The target is an ArsR family transcriptional regulator from the unclassified Parcubacteria group.

Target sequence: MNRTTIDVKKVRRYLSAIAQPVRLDILLMLKGGELCVCDIYSALNISQNLTSHHLSVLTELGLLTSRKVGVKMLYSRDEKVLRACQTALSTLMTKDNSAVHMTTKKKCSISC

Starting minibinder: SLKAQIDILDDELDELQKERERLERRIRNNAGGNARELRRELRRVERKIRRLDRQLDHLINRLRREKRRRRRRRGRSQQQ

Folding the sequences together gives this model.
């Protein structure tokens, strides 16, 4: 059984980005597939400048990708990156119940 | 940091938008017969929203300028 090592710095950045309500809403909107940025603007009750800021935060982390088709900018989720985030989070939240797989030399020994 | 400040103000904006929606519903339903007081409160909330939008615009533009400065510095290091 292979153990997945946790990149704590990466997990922290992903969680921080996803926890923000607008960015979470954007990710949820994109579960159904690719959207034009205009549709994202229309669905959010905030300014276009703030929406574009949130899109850039997600894109810089690799959680979204974008492409231009004519004059339209289209956004979609990067499902490989989201799966990597899911795997890292799952590893973090799963109790380690196998002492045999620990590489540390410290074992609980009774000396008292 | 500028990113953390933007997130704080964005959370405040979300709360004000919810308050605006609650006031709009109460005015529509004419609850308690106090529509004039509710409209005064709605205008107060709307003024706060406009002020916060300007603050957010300012901070976002500052963040973009700082990102441009960092990219230019990295470009210079690679040229040398």
């Amino acid at each position: 059984m292979n153990r997945t090592t946790i990149d704590v710095k990466k997990v922290r950045r992903y969680l921080s980005a996803i926890a923000q309500p607008v960015r979470l809403d954007i990710l949820l909107m994109l579960k159904g597939g690719e959207l034009c940025v205009c549709d994202i603007y229309s669905a959010l009750n905030i300014s276009q400048n703030l929406t574009s800021h949130h899109l850039s935060v997600l894109t810089e982390l690799g959680l979204l990708t974008s492409r231009k088709v004519g004059v339209k900018m289209l956004y979609s989720r990067d499902e490989k990156v989201l799966r990597a985030c899911q795997t890292a989070l799952s590893t973090l939240m799963t109790k380690d119940n196998s002492a045999v797989h620990m590489t540390t030399k410290k074992k609980c020994s009774i000396s008292c | 940091s500028l990113k953390a400040q933007i997130d704080i103000l964005d959370d405040e904006l979300d709360e004000l938008q919810k308050e605006r929606e609650r006031l709009e519903r109460r005015i529509r339903n004419n609850a308690g017969g106090n529509a004039r007081e509710l409209r005064r409160e709605l205008r107060r909330v709307e003024r706060k929203i406009r002020r916060l939008d300007r603050q957010l615009d300012h901070l976002i533009n500052r963040l973009r300028r700082e990102k441009r400065r960092r990219r230019r510095r990295r470009g210079r290091s690679q040229q040398q």

All structures and binding effects described here are computed, not measured.

In the binder's first helix, Asp10 hydrogen-bonds to the target's Gln20 and His54 and rests on its Leu50, while Asp11 grazes target Gln20 and Pro21. What do the mutations D10S and D11G do?

Computed binding goes up sharply, and this mutant becomes the best design so far. Ser10 keeps the aspartate's partners, Gly11 still grazes the surface, and binder Asp7 gains packing and a backbone hydrogen bond with target Gln20. Smaller side chains may let the helix settle more comfortably, though neither mutation can be credited separately.

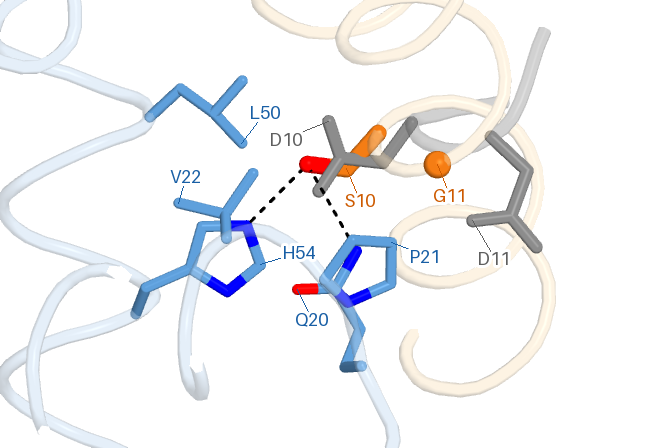
D10S and D11G near target Gln20, Pro21, Leu50 and His54, with old side chains gray, new ones orange and target residues blue. In every panel, a dashed line is a polar contact in that particular model; some don't hold up in repeat predictions, and the text doesn't count them.

Ile60, in the binder's second helix, lies against target Asn49, Leu50 and His53; binder Gln78 is in a loop with no lasting target contact. How does I60V with Q78P fare?

It is a better predicted binder, and both mutations are carried forward. Val60 keeps Asn49 and His53, binder Asn61 gains a hydrogen bond to target Asn49, and Pro78 stays uninvolved. Some contacts disappear, including Ser10's with target Gln20 and Leu50 and binder Lys67's salt bridge to target Glu60. The shorter valine may ease the helix's approach to Asn49, but a proline effect cannot be excluded.

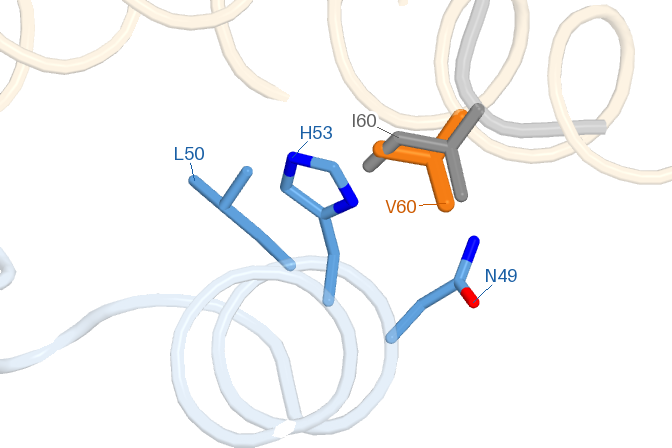
I60V beside target Asn49, Leu50 and His53.

Binder Gly11 skims target Gln20 and Pro21, and binder Gln17 packs against target Asn45 and hydrogen-bonds to its backbone. What follows from G11E and Q17N?

The ranking is essentially unchanged, so the best design so far stays. Glu11 packs on Pro21 as binder Asp14 loses that contact, and the shorter Asn17 keeps the hydrogen bond without the packing. Gains and losses may cancel.

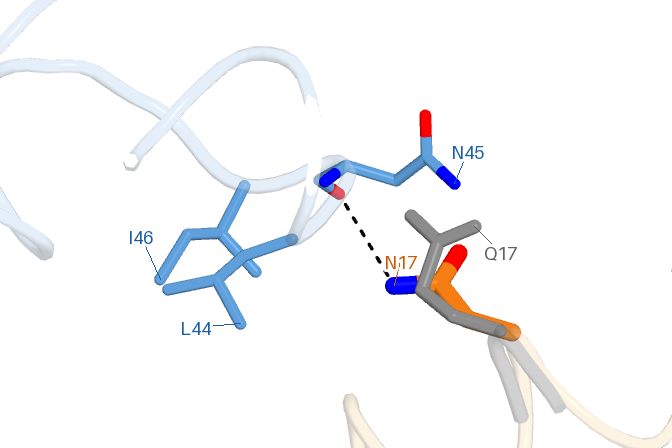
Q17N beside target Leu44, Asn45 and Ile46.

Binder Asp14 touches target Pro21 and sits near the like-charged target Asp25. What if D14T accompanies Q17N, which shortens the binder glutamine bonded to target Asn45?

The modelled interaction gets much weaker. Thr14 now brushes target Asn49, Asn17 meets target Ser56, and binder Ile6 leaves target His53, so the binder has shifted. Since Q17N was tolerated in another pairing, suspicion falls on threonine, whose branched side chain suits helices poorly.

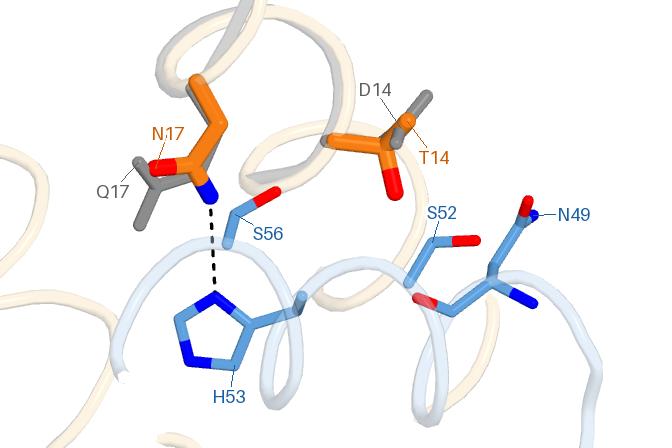
D14T and Q17N near target Asn49, Ser52, His53 and Ser56, with the old binder laid onto the new pose.

Asp57 and Asn61 of the binder's second helix both hydrogen-bond to target Asn49. How do D57K and N61Q compare?

This mutant ranks lower. Neither new residue holds a steady target contact. Lysine cannot accept a hydrogen bond as aspartate does, and glutamine carries its amide farther out, so both probably mismatch Asn49.

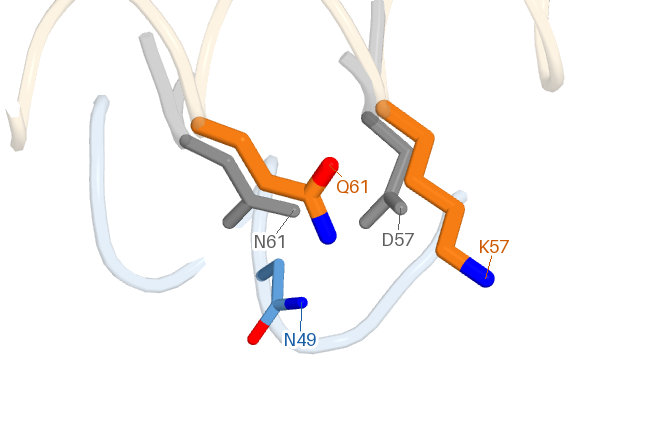
D57K and N61Q beside target Asn49.

Binder Asp7 forms a salt bridge with target Arg23, packs on target Gln20 and bonds to it through the backbone. What happens when D7L joins Q17N, at the binder's contact with target Asn45?

The calculation strongly disfavors the pair. Leu7 retains only the packing, while Asn17 still bonds to the Asn45 backbone. New links from binder Glu21 to target Asn45 and binder Lys67 to target Glu60 do not compensate. The likely cost is leaving Arg23 without its acidic partner.

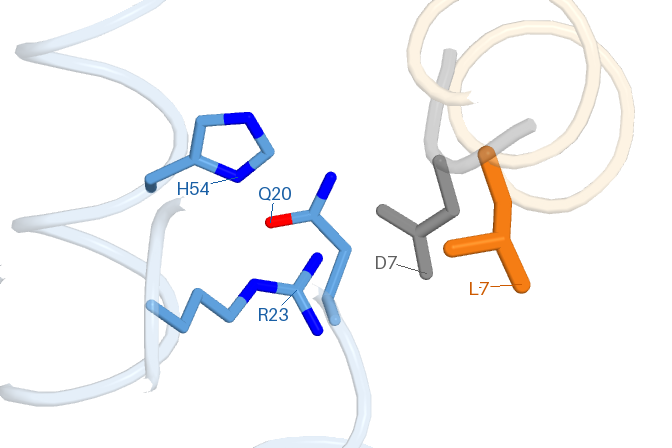
D7L beside target Gln20, Arg23 and His54.

The binder's Arg20 only brushes target Asn45, whereas its Asp57 hydrogen-bonds to target Asn49. What is the effect of R20L and D57I?

Computed binding drops steeply, and no reliable bound arrangement emerges. Isoleucine's side chain cannot hydrogen-bond to Asn49, which is a plausible cause, but the loss of the arginine may matter too.

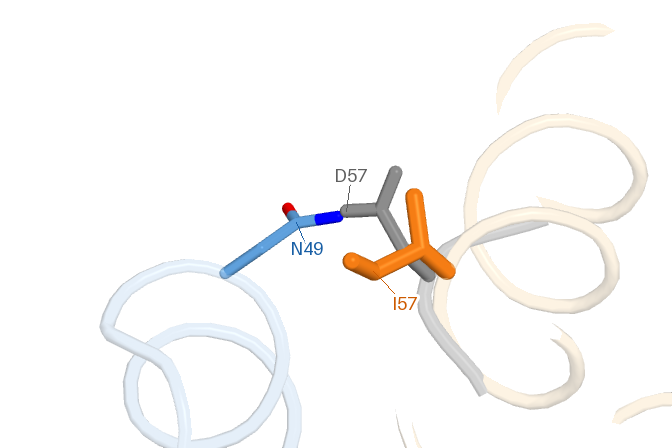
D57I beside target Asn49, with the mutant laid onto the earlier design's pose.

Binder Asp14 lies on target Pro21 close to target Asp25, and binder Leu56 rests on target Leu50. Where do D14H and L56V leave the design?

Predicted binding stays about level, and the mutations are not kept. His14 packs on target Pro21 and Val22 and hydrogen-bonds to Asp25, while Val56 still reaches Leu50. Histidine looks like a good chemical match, so perhaps the smaller valine offsets a gain, or the original repulsion costs little.

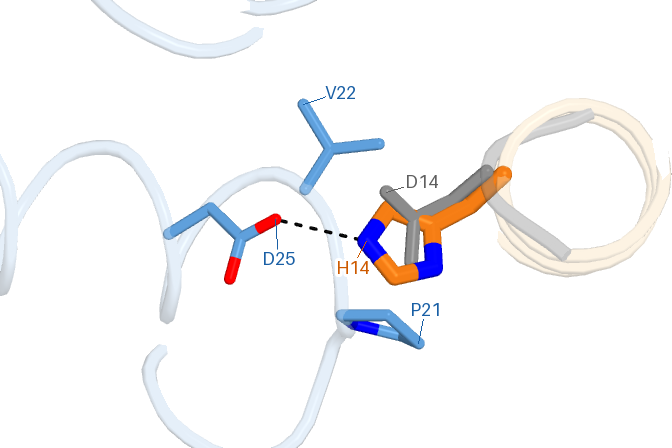
D14H beside target Pro21, Val22 and Asp25.

Binder Ile6 packs against target His53, and binder Arg64 hydrogen-bonds to target Asn49. What comes of the conservative mutations I6L and R64K?

The result is a poorer predicted binder. Both contacts survive, binder Val60 picks up target Leu50, and binder Lys67 pairs with target Glu60. The contacts do not explain the decline; finer differences in shape may be responsible.

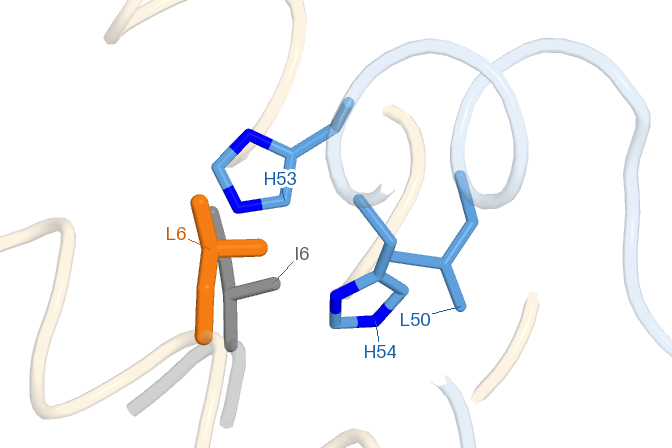
I6L beside target Leu50, His53 and His54.

What about I6N and R20S, which replace the binder isoleucine on target His53 and the binder arginine at the edge of target Asn45?

The mutant ranks far lower, and its placement on the target is uncertain. A polar asparagine probably covers the histidine ring less well than isoleucine, and both new residues are weaker helix formers than those they replace.

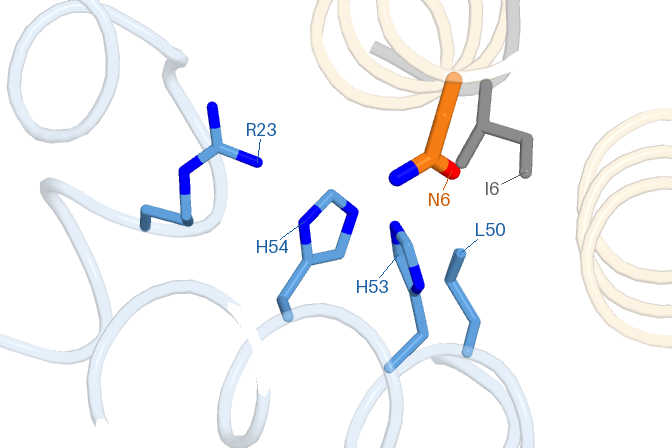
I6N near target Arg23, Leu50, His53 and His54, with the mutant laid onto the earlier design's pose.

Binder Leu13 makes a hydrophobic contact with target Ile46, and binder Asn61 bonds to target Asn49. How does the design respond to L13T and N61E?

Its modelled interaction weakens greatly. Thr13 has no stable contact, Glu61 merely grazes Asn49, and binder Val60 loses that residue too. Threonine seems too short to reach Ile46 and glutamate ill suited to Asn49, so both helices may lose their hold.

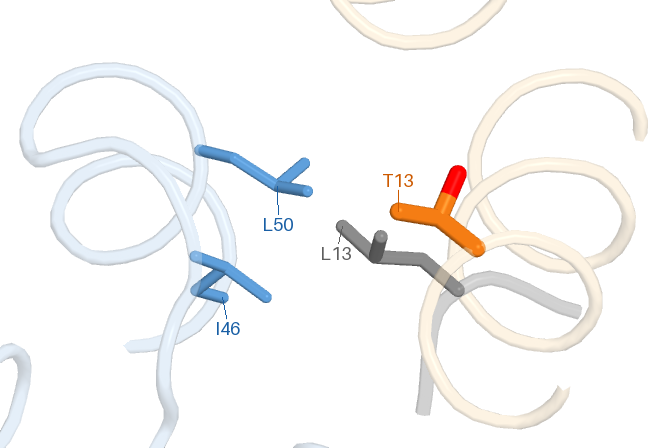
L13T beside target Ile46 and Leu50.

Binder Asp7 engages target Gln20 and Arg23, while binder Glu21 lightly touches target Asn45. What do D7Q and E21D bring?

Computed binding goes down a long way. Gln7 only skims target Ser16 and Arg23, and Asp21 has no lasting contact. Binder Ser10 also loses its bond to target His54, and binder Gln17 its packing on Asn45. A neutral amide cannot form the salt bridge, whose loss may loosen the whole first helix.

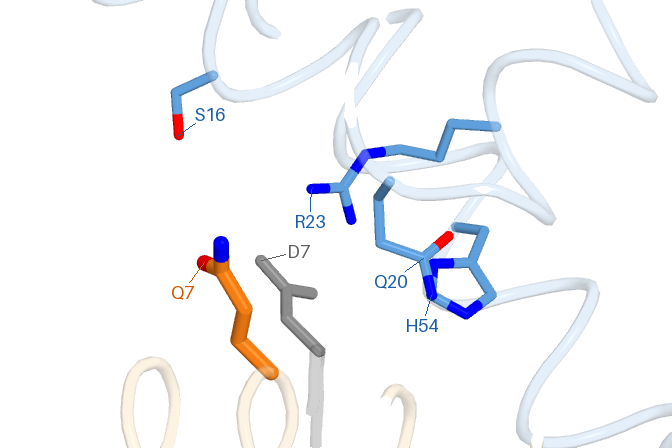
D7Q beside target Ser16, Gln20, Arg23 and His54.

With binder Ile6 resting on target His53 and binder Ser10 bonded to target His54, what is the outcome of I6V and S10A?

They are heavily disfavored by the calculation, which finds no dependable pose. Valine offers less surface and alanine has no hydroxyl, so these small trims plausibly undermine the contacts with both histidines at once.

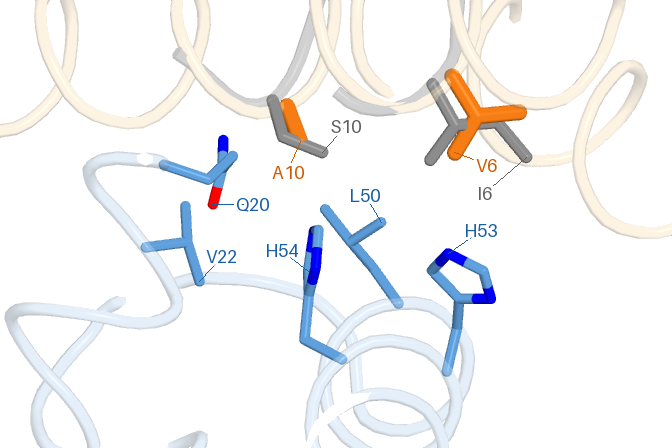
I6V and S10A near target Gln20, Leu50, His53 and His54, with the mutant laid onto the earlier design's pose.

D14I changes the binder residue next to target Pro21 and Asp25, and R20Q the one that skims target Asn45. How does this mutant rank?

It ranks lower than the best design so far. Ile14 packs on target Val22 instead of Pro21, Gln20 of the binder makes no steady contact, and binder Gln17 loses its packing on Asn45, although binder Val60 gains target Leu50. Like threonine, isoleucine branches near the backbone and may fit this spot awkwardly.

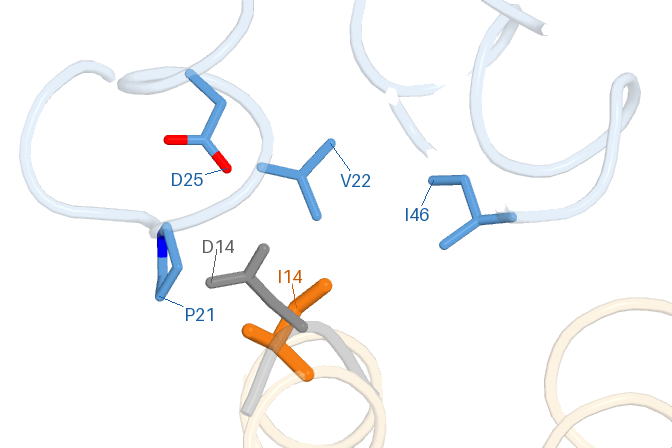
D14I beside target Pro21, Val22, Asp25 and Ile46.

Binder Ser10 and Arg64 hydrogen-bond to target His54 and Asn49, respectively. What happens with S10Q and R64L?

This is a much poorer predicted binder, with no trustworthy pose. Glutamine may be too long for a site that accommodates serine or aspartate, and leucine cannot supply arginine's hydrogen bond. Either could account for the drop.

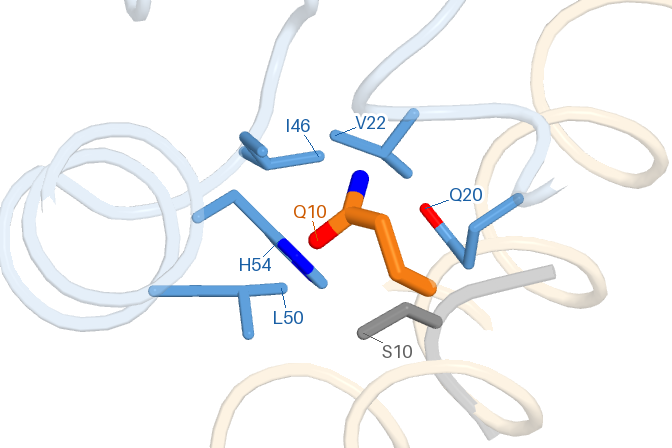
S10Q near target Gln20, Leu50 and His54, with the mutant laid onto the earlier design's pose.

Suppose R20Y and R64I replace the binder arginines that brush target Asn45 and bond to target Asn49. What does the calculation give?

The modelled interaction becomes far weaker, and the binder's position is unresolved. Isoleucine, like leucine, offers Asn49 no polar partner. Yet every mutant altering binder Arg20 has also ranked lower, so that residue may matter more than its faint contact suggests.

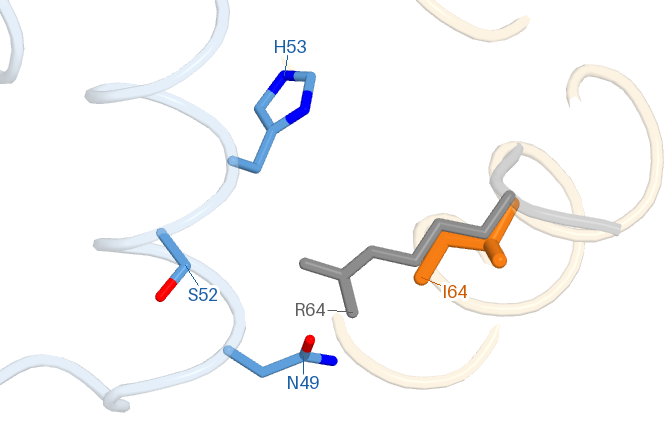
R64I near target Asn49, Ser52 and His53, with the mutant laid onto the earlier design's pose.

Binder Asp7 pairs with target Arg23 and touches target Gln20, and binder Asp57 bonds to target Asn49. How do D7Y and D57N perform?

Computed binding falls markedly. Tyr7 packs on target Ser16, Gln20 and Arg23 and hydrogen-bonds to the backbone of the first two, while Asn57 keeps the Asn49 bond. Broader contact apparently cannot replace the salt bridge, though the charge lost at position 57 may contribute.

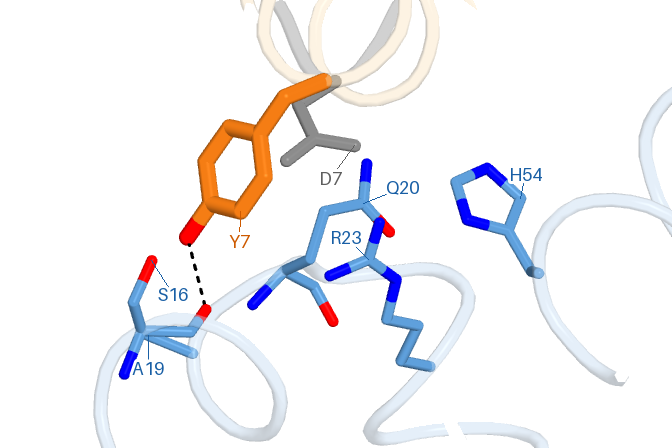
D7Y beside target Ser16, Gln20, Arg23 and His54.

Binder Leu13 sits against target Ile46, and binder Asn61 hydrogen-bonds to target Asn49. What results from L13Y and N61D?

The mutant ranks much lower and yields no convincing complex. Tyrosine may be too bulky beside Ile46, and aspartate, although asparagine's size, lacks its hydrogen-bond donor. Without a reliable pose, both explanations are tentative.

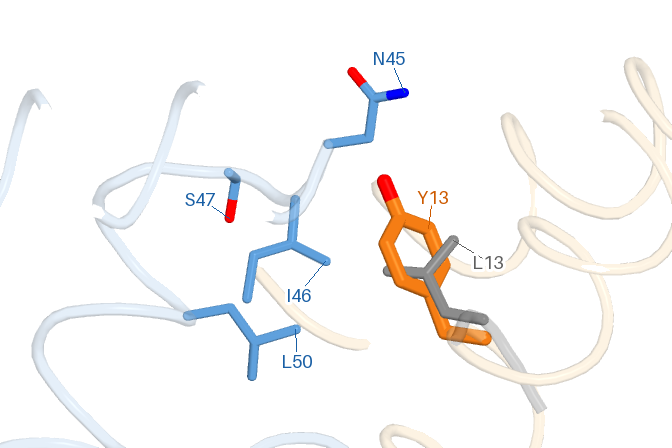
L13Y near target Asn45, Ile46, Ser47 and Leu50, with the mutant laid onto the earlier design's pose.

The best design overall carries D10S, D11G, I60V and Q78P. It ranks far above the starting binder, and its interface is predicted with confidence.

Final sequence: SLKAQIDILSGELDELQKERERLERRIRNNAGGNARELRRELRRVERKIRRLDRQLDHLVNRLRREKRRRRRRRGRSPQQ

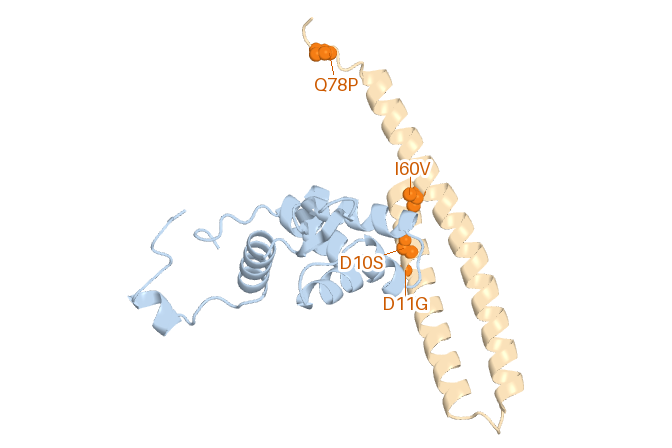
The whole final complex, with the target pale blue, the binder pale orange and side chains that differ from the start as orange spheres.

Because mutations came in pairs, preferences at single positions remain inferences. On the binder's first helix, the predictions favor isoleucine at 6 against target His53, aspartate at 7 for target Arg23, a small polar serine at 10 for target His54, leucine at 13 on target Ile46, and an amide at 17 for the backbone of target Asn45. Binder positions 11 and 14 appear more forgiving, with glutamate and histidine tolerated there, respectively.

On the second helix, they favor modest hydrophobic residues, leucine or valine at 56 on target Leu50 and valine at 60 on target Asn49 and His53, with binder Asp57, Asn61 and Arg64 all hydrogen-bonding to Asn49. They disfavor losing the charge at 7, enlarging 10, resizing 13, placing threonine or isoleucine at 14, replacing binder Arg20, and altering the polar trio around target Asn49, especially with hydrophobic side chains.